# Fitting a nanobody to the helix of an ACT domain

An arginine stands out from one helix of this target, a long, positively charged side chain among small alanines and threonines. The target is an ACT domain-containing protein from Acuticoccus sediminis, and the binder is a nanobody (VHH). Every structure and every effect on binding described here was computed, and none was measured.

Target sequence: MNIIRFLSQDPTDDVMKVLGCLRRMNFALHDLTVTPGGGGRFRVRLEYEPDGILSADTFVARVATFHGIESVAASVVGSEEATLVAAPACGMAATARGAARGG

Starting nanobody: EVQLVESGGGLVQAGGSLRLSCAASGFSISNTVMYWYRQAPGKEREWVAAIDFLGYANYADSVKGRFTISRDNSKNTVYLQMNSLKPEDTAVYYCNVLRKIGRGEYRYYWGQGTQVTVSS

The two are predicted to dock like this:
């Protein structure tokens, strides 16, 4: 079971785009949680099962190309979860952490 | 040391074209998501385009059809081809990367920017 997390200022639009991507890759949705994260942002957590043909890394990278999606992280259920760090204003590095484990 | 260096900016007349380059060093772009952002004076930095490691790209509505992001993994470089430039495209353009740097750890890195000025 795979997890993707991100921050969003417009979760209605962003979640719709992410679910569309999930459907096009034929990945199974298991859980979706949207919670307020402060500063006008929402924390989005999506739990999914990838198709054996397409990789979870491809899905994560594709989602990261969508406008408005910030601080992308990925993990596997049962791993220690990453702490997301929102990207600061221009010129600074941000750290997003996650623990990934197969199976 | 991880670095992103933008080049190719300059002064151009409206309707003209420029190609920006972002050369990466200290890491390979092969497994990264690459971005272009821009910031005009007095405005917030805005997202322009993004490309994943398979070449899938997305664009801001304001540049769609005029700008093209591309990557050349053999040169460790990402490009922004800007056509049909307008005065409102005037900004400092920044390259940005999202790297997976370890197990479950991701980092964003920014370049220093290159100035693009479009005169009427």
């Amino acid at each position: 079971m795979n997890i993707i997390r991100f921050l969003s200022q417009d979760p209605t639009d962003d979640v719709m785009k992410v679910l569309g991507c999930l459907r096009r890759m034929n990945f199974a949705l298991h859980d979706l949680t949207v919670t307020p994260g402060g500063g006008g942002r929402f924390r989005v957590r999506l739990e999914y099962e990838p198709d054996g043909i397409l990789s979870a890394d491809t899905f994560v990278a594709r989602v990261a190309t969508f406008h408005g999606i910030e601080s992308v992280a990925a993990s596997v259920v049962g791993s220690e979860e990453a702490t997301l760090v929102a990207a600061p204003a221009c010129g600074m590095a941000a750290t997003a952490r996650g623990a990934a484990r197969g199976g | 040391e991880v670095q992103l260096v933008e080049s190719g900016g300059g002064l151009v007349q409206a309707g003209g074209s420029l190609r920006l380059s972002c050369a990466a060093s200290g890491f390979s772009i092969s497994n990264t998501v690459m971005y272009w952002y821009r910031q005009a004076p007095g405005k917030e930095r805005e997202w322009v385009a993004a490309i994943d490691f398979l070449g899938y790209a997305n664009y801001a509505d304001s540049v769609k059809g005029r700008f093209t992001i591309s990557r050349d993994n053999s040169k460790n470089t990402v490009y922004l081809q800007m056509n049909s430039l307008k005065p409102e495209d005037t900004a400092v353009y920044y390259c940005n990367v999202l790297r997976k740097i370890g197990r479950g750890e991701y980092r964003y890195y920014w370049g220093q920017g290159t100035q693009v000025t479009v005169s009427s």

Residues are numbered sequentially along each chain, without an antibody numbering scheme. In the starting model, the binder's CDR2 loop lay along the helix that carries the arginine, target Arg62. Binder Phe53 rested on target Asp57, Thr58 and Ala61, binder Tyr35 hydrogen-bonded to the backbone of target Ala64, and binder Trp47 met target His67. This nanobody was the first working design, meaning the best so far and the basis for the next changes.

## Y56S/K100R/G104D/E105T

Binder Tyr56 in CDR2 had lain against target Arg62. In CDR3, Lys100 had formed a salt bridge with target Asp57, Gly104 had grazed Ala74 and Ala96, and Glu105 had rested on Thr95. The predicted consequence of Y56S/K100R/G104D/E105T was a large loss of binding, and the changes were dropped. No reliable pose emerged. Losing the ring beside Arg62 or the flexible glycine could have mattered, but neither was tested alone.

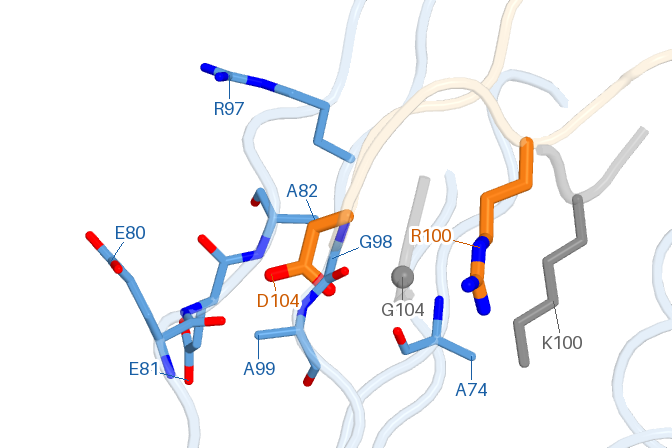
G104D and K100R are overlaid on the earlier pose near target Ala74, Glu80 and Arg97, with old side chains gray, new ones orange and target residues blue. The close-ups each come from a single predicted structure, whose polar contacts are dashed; the text follows the consensus of the predictions, so the two can differ.

## Y106V

Binder Tyr106 in CDR3 had contacted Ala73 on a target strand. The Y106V variant was predicted to lose much of its affinity and was set aside. It could not be placed with confidence, probably because a short, branched valine cannot cover the surface that an aromatic ring reaches.

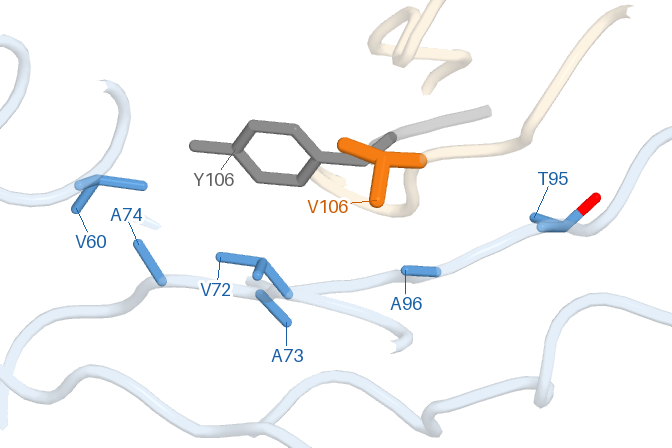
Y106V is overlaid on the earlier pose near target Val60 and Ala73.

## D52S

Binder Asp52 in CDR2 had sat against target Ala61 and formed a salt bridge with Arg62. Compared with the working design, D52S ranked far lower for predicted binding and was discarded. The complex had no dependable arrangement. Serine is polar but uncharged, so the likely cost was leaving Arg62 without an acidic partner.

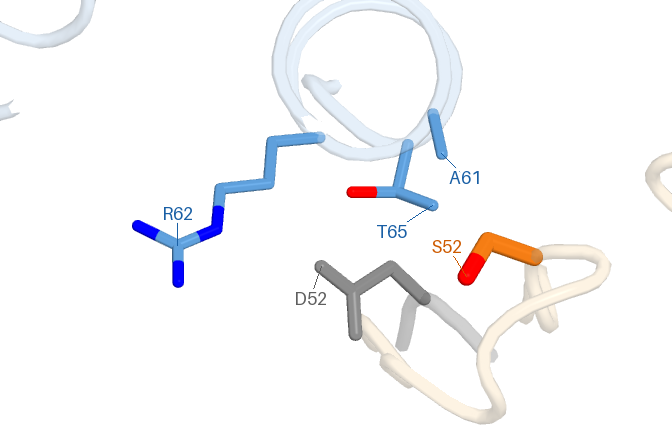
D52S is shown beside target Ala61, Arg62 and Thr65.

## V33S/I51V

Binder Val33 in CDR1 had covered target Ala61 and Ala64, while Ile51 in CDR2 had only brushed Thr65. V33S/I51V seemed to hurt modelled binding badly and was not kept. No trustworthy pose remained. A hydroxyl is a poor substitute for valine against alanine methyl groups, although the change at 51 may have contributed.

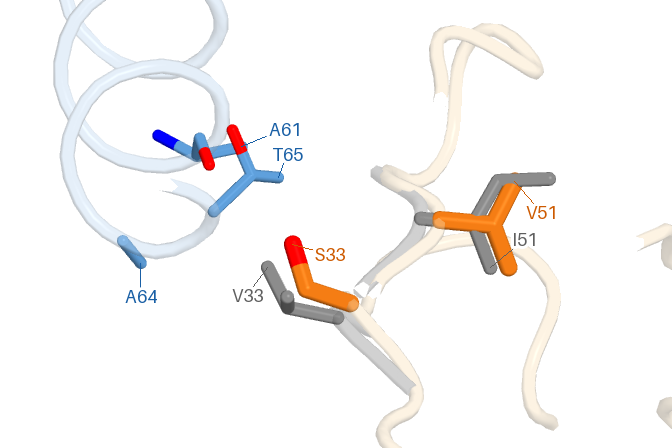
V33S and I51V are overlaid on the earlier pose by target Ala61, Ala64 and Thr65.

## Y56F

Y56F removed the hydroxyl from binder Tyr56, whose ring had leaned on target Arg62. The binder's predicted grip tightened, and this became the working design. Phe56 still lay against Arg62, in a shifted pose. The ring apparently sufficed for that contact, and a less polar one may have settled more easily against the helix.

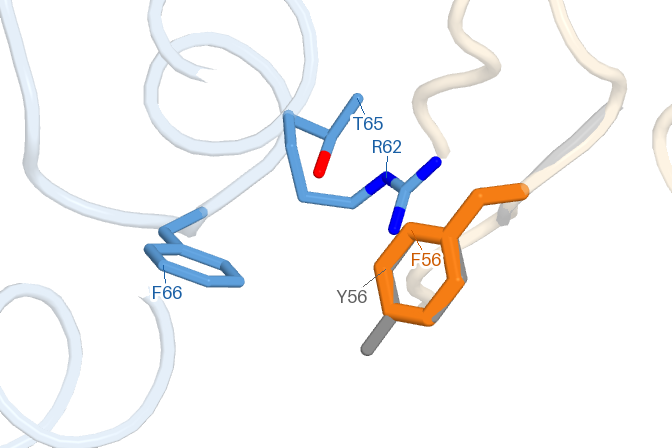
Y56F is shown with target Arg62, Thr65 and Phe66.

## L54D/F56Y/K100L/R107E

In the binder's CDR2, Leu54 had skimmed target Thr58 and Arg62, and Phe56 had lain on Arg62. In CDR3, Lys100 had paired with target Asp57, and Arg107 had lacked a steady partner. L54D/F56Y/K100L/R107E made about no difference to predicted complex formation, so the working design stood.

Asp54 formed a salt bridge with Arg62, and Tyr56 kept the ring contact. Leu100 scarcely reached Asp57, and Glu107 held nothing steadily. The pose moved, and binder Tyr35 lost its packing against target Ala64. Gains and losses may have cancelled.

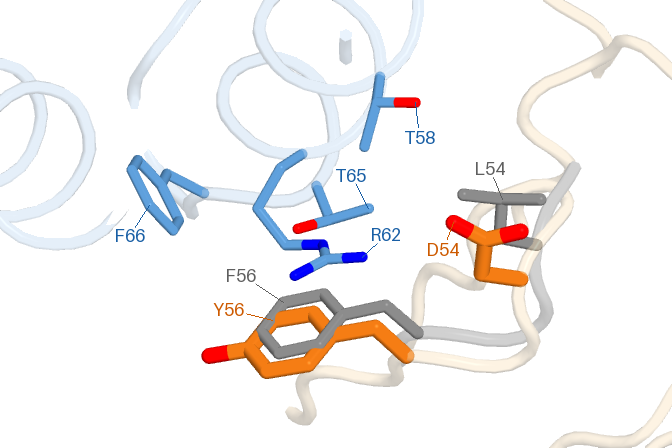
F56Y and L54D are shown near target Thr58, Arg62, Thr65 and Phe66.

## K100P/I101V/R103T/R107E

These changes all fell in the binder's CDR3, where Lys100 had bridged to target Asp57, and Ile101, Arg103 and Arg107 had made no lasting contact. The K100P/I101V/R103T/R107E variant gained predicted affinity and became the working design.

In the adjusted pose, Glu107 rested on target Thr95, while Pro100, Val101 and Thr103 had no stable partners. The bridge to Asp57 was evidently dispensable here. Proline may have stiffened the loop, or less positive charge may have suited a site bearing arginines, but no single change can take the credit.

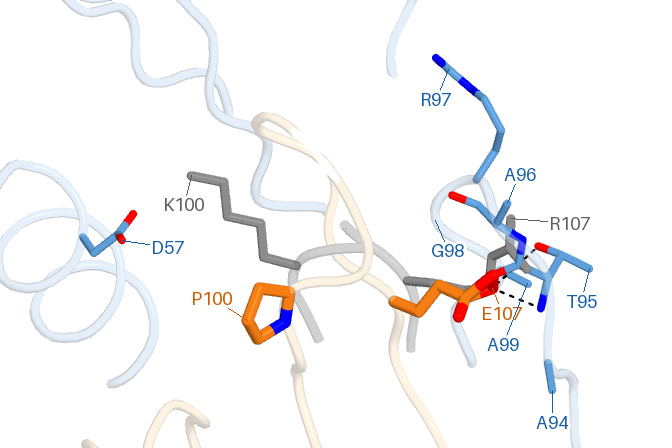
R107E and K100P are shown with target Asp57, Thr95 and Arg97.

## D52S

Binder Asp52, still touching target Ala61 and paired with Arg62, was replaced by serine on the new background. Against the working design, D52S ranked far lower for computed binding and was rejected. Again no convincing pose formed, suggesting that the remodelled CDR3 could not make up for an unpaired Arg62.

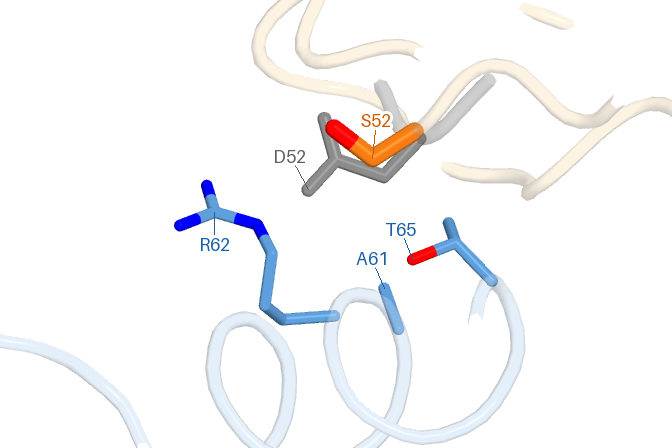
D52S is overlaid on the earlier pose beside target Ala61 and Arg62.

## D52E/L54G/F56Y/T103R

Binder Asp52 had contacted target Ala61 and bridged to Arg62, Leu54 had grazed Thr58 and Arg62, and Phe56 had rested on Arg62. Thr103 had held no steady contact. D52E/L54G/F56Y/T103R appeared to harm predicted binding severely and was abandoned. The binder's position was left uncertain. Glutamate kept the charge, but its extra length may have misplaced the carboxylate, and glycine at 54 may have loosened the loop.

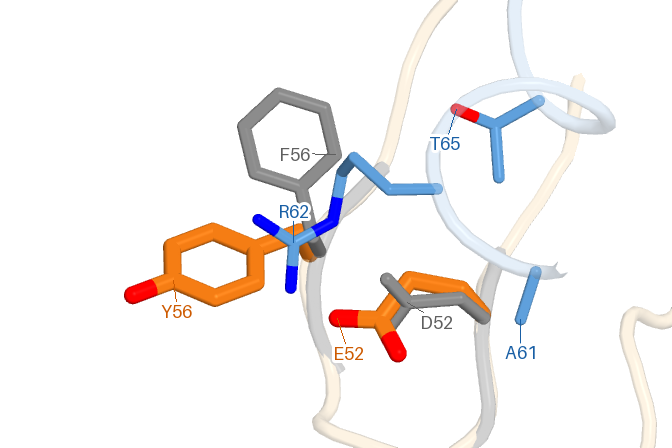
D52E and F56Y are overlaid on the earlier pose near target Ala61, Arg62 and Thr65.

## I51T/D52H/F56E/Y109L

The binder was altered by I51T/D52H/F56E/Y109L. Its Asp52 and Phe56 had both engaged target Arg62, while Ile51 had lightly touched Thr65, and Tyr109 in CDR3 had skimmed Ala93 and Thr95. The modelled grip loosened greatly, and the working design stayed. No credible pose was found. An acid at 56 apparently could not replace both the aspartate and the ring, though the other changes cloud that reading.

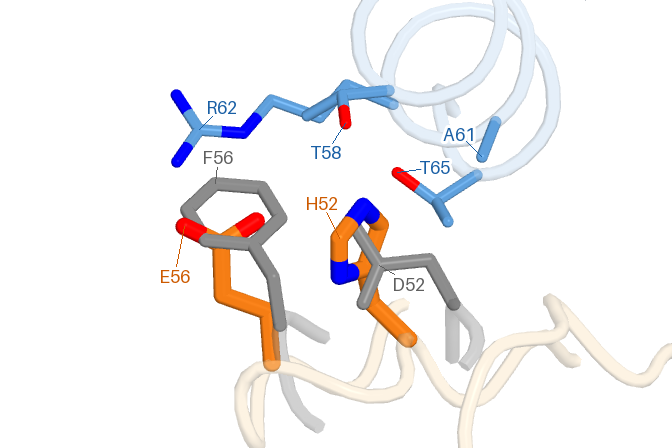
D52H and F56E are shown with target Thr58, Ala61, Arg62 and Thr65.

## R99L

Binder Arg99 in CDR3 had made no persistent contact with the target. For R99L, the computed result was a large loss of binding, and the change was not carried forward.

Leu99 also lacked a partner, but the pose shifted. Binder Asn58 gained packing against target Thr65 and Phe66, binder Tyr108 hydrogen-bonded to the backbone of target Ala87, and binder Tyr106 left target Val60. These contacts do not readily explain so large a loss. Arg99 may have supported the shape of CDR3.

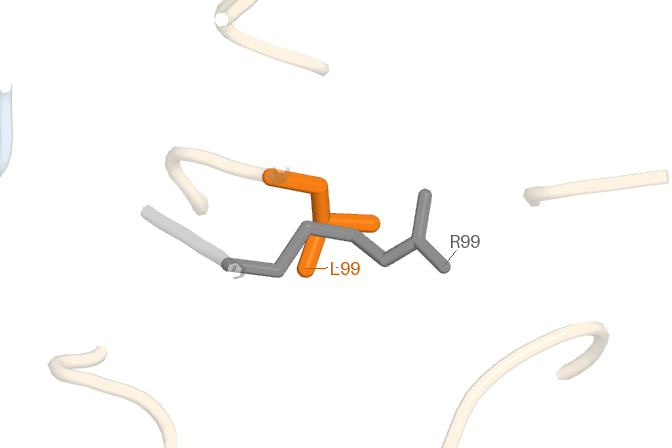
R99L is shown with the old binder overlaid on the new pose and no target residue close enough to draw.

## A50H/F56D/N58P/G104V

In the binder's CDR2, Ala50 had sat against target Thr65, Phe56 had covered Arg62, and Asn58 had hydrogen-bonded to Thr65 and its backbone. Gly104 had shared a backbone hydrogen bond with target Ala74. The A50H/F56D/N58P/G104V variant was expected to lose a great deal of affinity and was dropped. It had no well-defined pose. Histidine and valine may have crowded close contacts, and proline lacks asparagine's hydrogen-bonding side chain, but the causes cannot be separated.

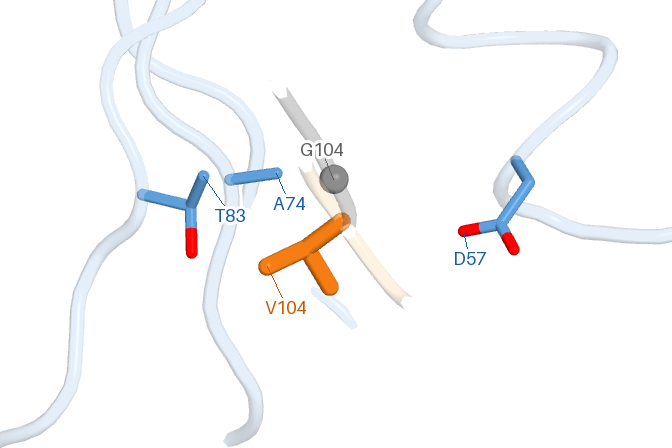
G104V is shown with target Asp57, Ala74 and Thr83.

## D52S/Y109N

Binder Asp52 had met target Ala61 and paired with Arg62, and Tyr109 had brushed Ala93 and Thr95. Set against the working design, D52S/Y109N ranked far lower for predicted binding and was not adopted. Its placement was unreliable. D52S alone had done the same, so the missing acid was probably explanation enough.

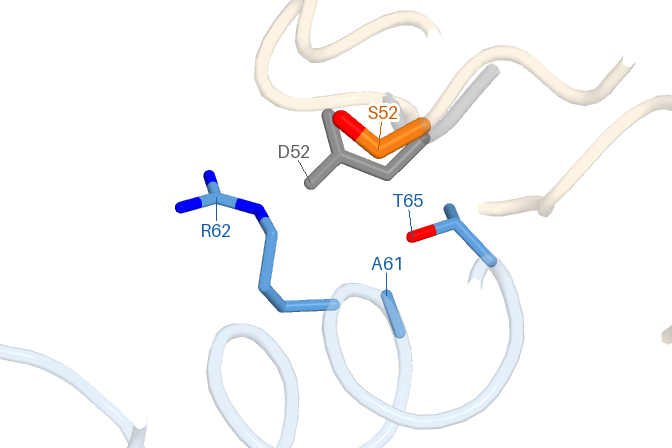
D52S is overlaid on the earlier pose near target Arg62 and Thr65.

## D52S/L54D

Binder Asp52 had contacted target Ala61 and supplied the salt bridge to Arg62, while Leu54 had only grazed Thr58 and Arg62. D52S/L54D seemed to help predicted binding, and it became the working design.

Asp54 took over the salt bridge and rested on Thr58, while Ser52 fitted against Ala61 and Arg62. As the pose shifted, binder Phe56 reached target Thr65 and Phe66, and binder Asn58 also met Phe66. Asn58 gave up its bond to the Thr65 backbone, and binder Glu107 left target Thr95. Since D52S alone had been strongly disfavored on the same background, L54D made the difference. Arg62 apparently needed an acidic partner, which could come from either position.

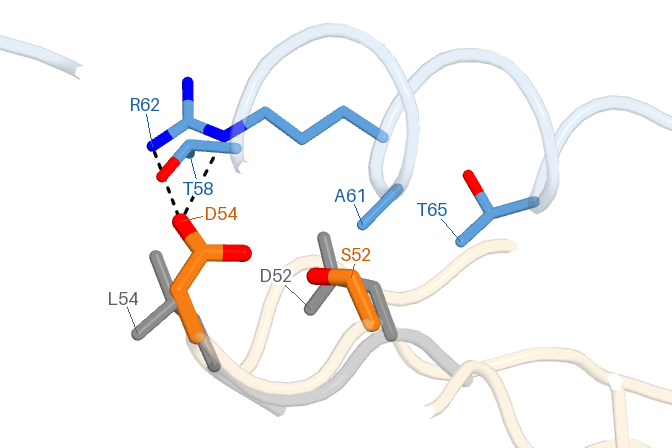
D52S and L54D are shown with target Thr58, Ala61, Arg62 and Thr65.

## S52D/F56Y/A57T/E107R

The binder was altered by S52D/F56Y/A57T/E107R. Its Ser52 had touched target Ala61 and Arg62, and Phe56 had spanned Arg62, Thr65 and Phe66. Ala57 in CDR2 had lacked a steady contact, and Glu107 had just reached target Arg97. The predicted grip weakened sharply, and the changes were discarded.

No dependable pose resulted. Asp52, Asp54 and Tyr56 had been tolerated together earlier, so suspicion falls more on threonine at 57 or on a positive charge near Arg97.

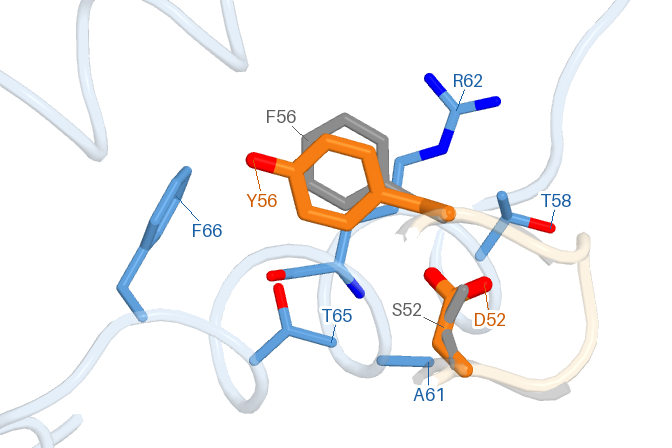
F56Y and S52D are overlaid on the earlier pose by target Arg62, Thr65 and Phe66.

## D54G/A57T

Binder Asp54 had rested on target Thr58 and bridged to Arg62, while Ala57 had no regular partner. The modelled effect of D54G/A57T was a large loss of binding, and the working design stood. The complex could not be positioned confidently. With serine at 52, glycine at 54 left Arg62 without an acid, a likely cause, although A57T was never tested alone.

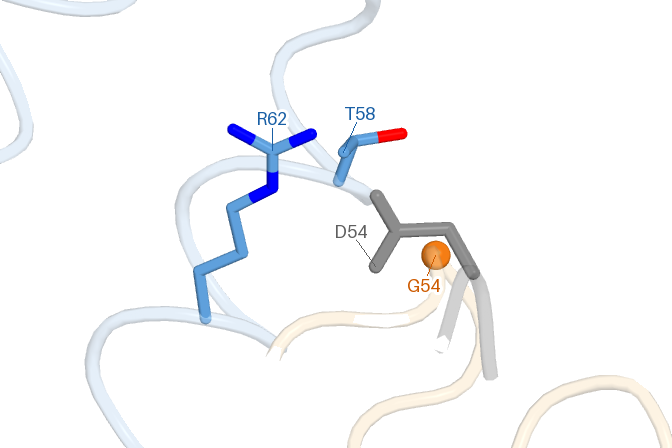
D54G is overlaid on the earlier pose near target Thr58 and Arg62.

## The resulting nanobody

The best design overall carried D52S/L54D/Y56F/K100P/I101V/R103T/R107E. Its predicted binding was far better than that of the starting nanobody, and its interface was modelled with confidence.

Final sequence: EVQLVESGGGLVQAGGSLRLSCAASGFSISNTVMYWYRQAPGKEREWVAAISFDGFANYADSVKGRFTISRDNSKNTVYLQMNSLKPEDTAVYYCNVLRPVGTGEYEYYWGQGTQVTVSS

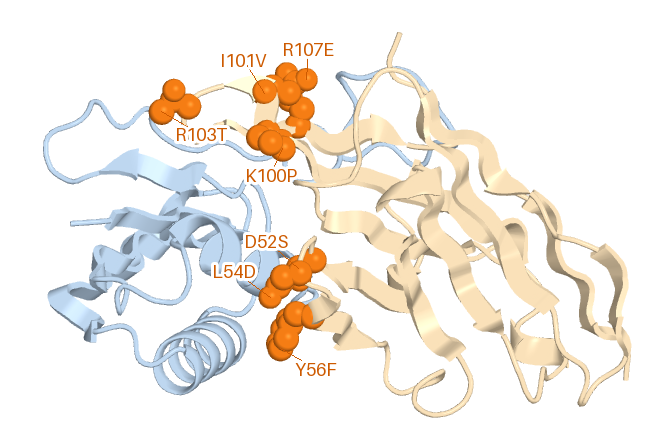
The whole final complex is shown with the target pale blue, the binder pale orange and the side chains that differ from the start as orange spheres.

## What this target wants from a binder

Above all, the predictions favored an aspartate paired with target Arg62, best supplied from binder position 54 with a small serine at 52. They also favored a ring at 56, preferably phenylalanine, lying across target Arg62, Thr65 and Phe66.

Along the rest of the helix, the favored model kept binder Phe53 and Val33 against the small residues around target Ala61, Tyr35 bonded to the Ala64 backbone, and Ala50 and Asn58 at Thr65. Framework Trp47 and Arg45 met target His67 and Met92. In CDR3, aromatic Tyr106 covered target Val60 and Ala73, Gly104 bonded to the Ala74 backbone, and Tyr109 lay against Arg97. The salt bridge to target Asp57 appeared optional.

The predictions argued against leaving Arg62 without an acid, shrinking Tyr106 to valine, or swapping Arg99 for leucine despite its lack of contacts. Less certainly, because they came with other changes, they disfavored serine at 33, non-aromatic residues at 56, threonine at 57 and larger residues at 104.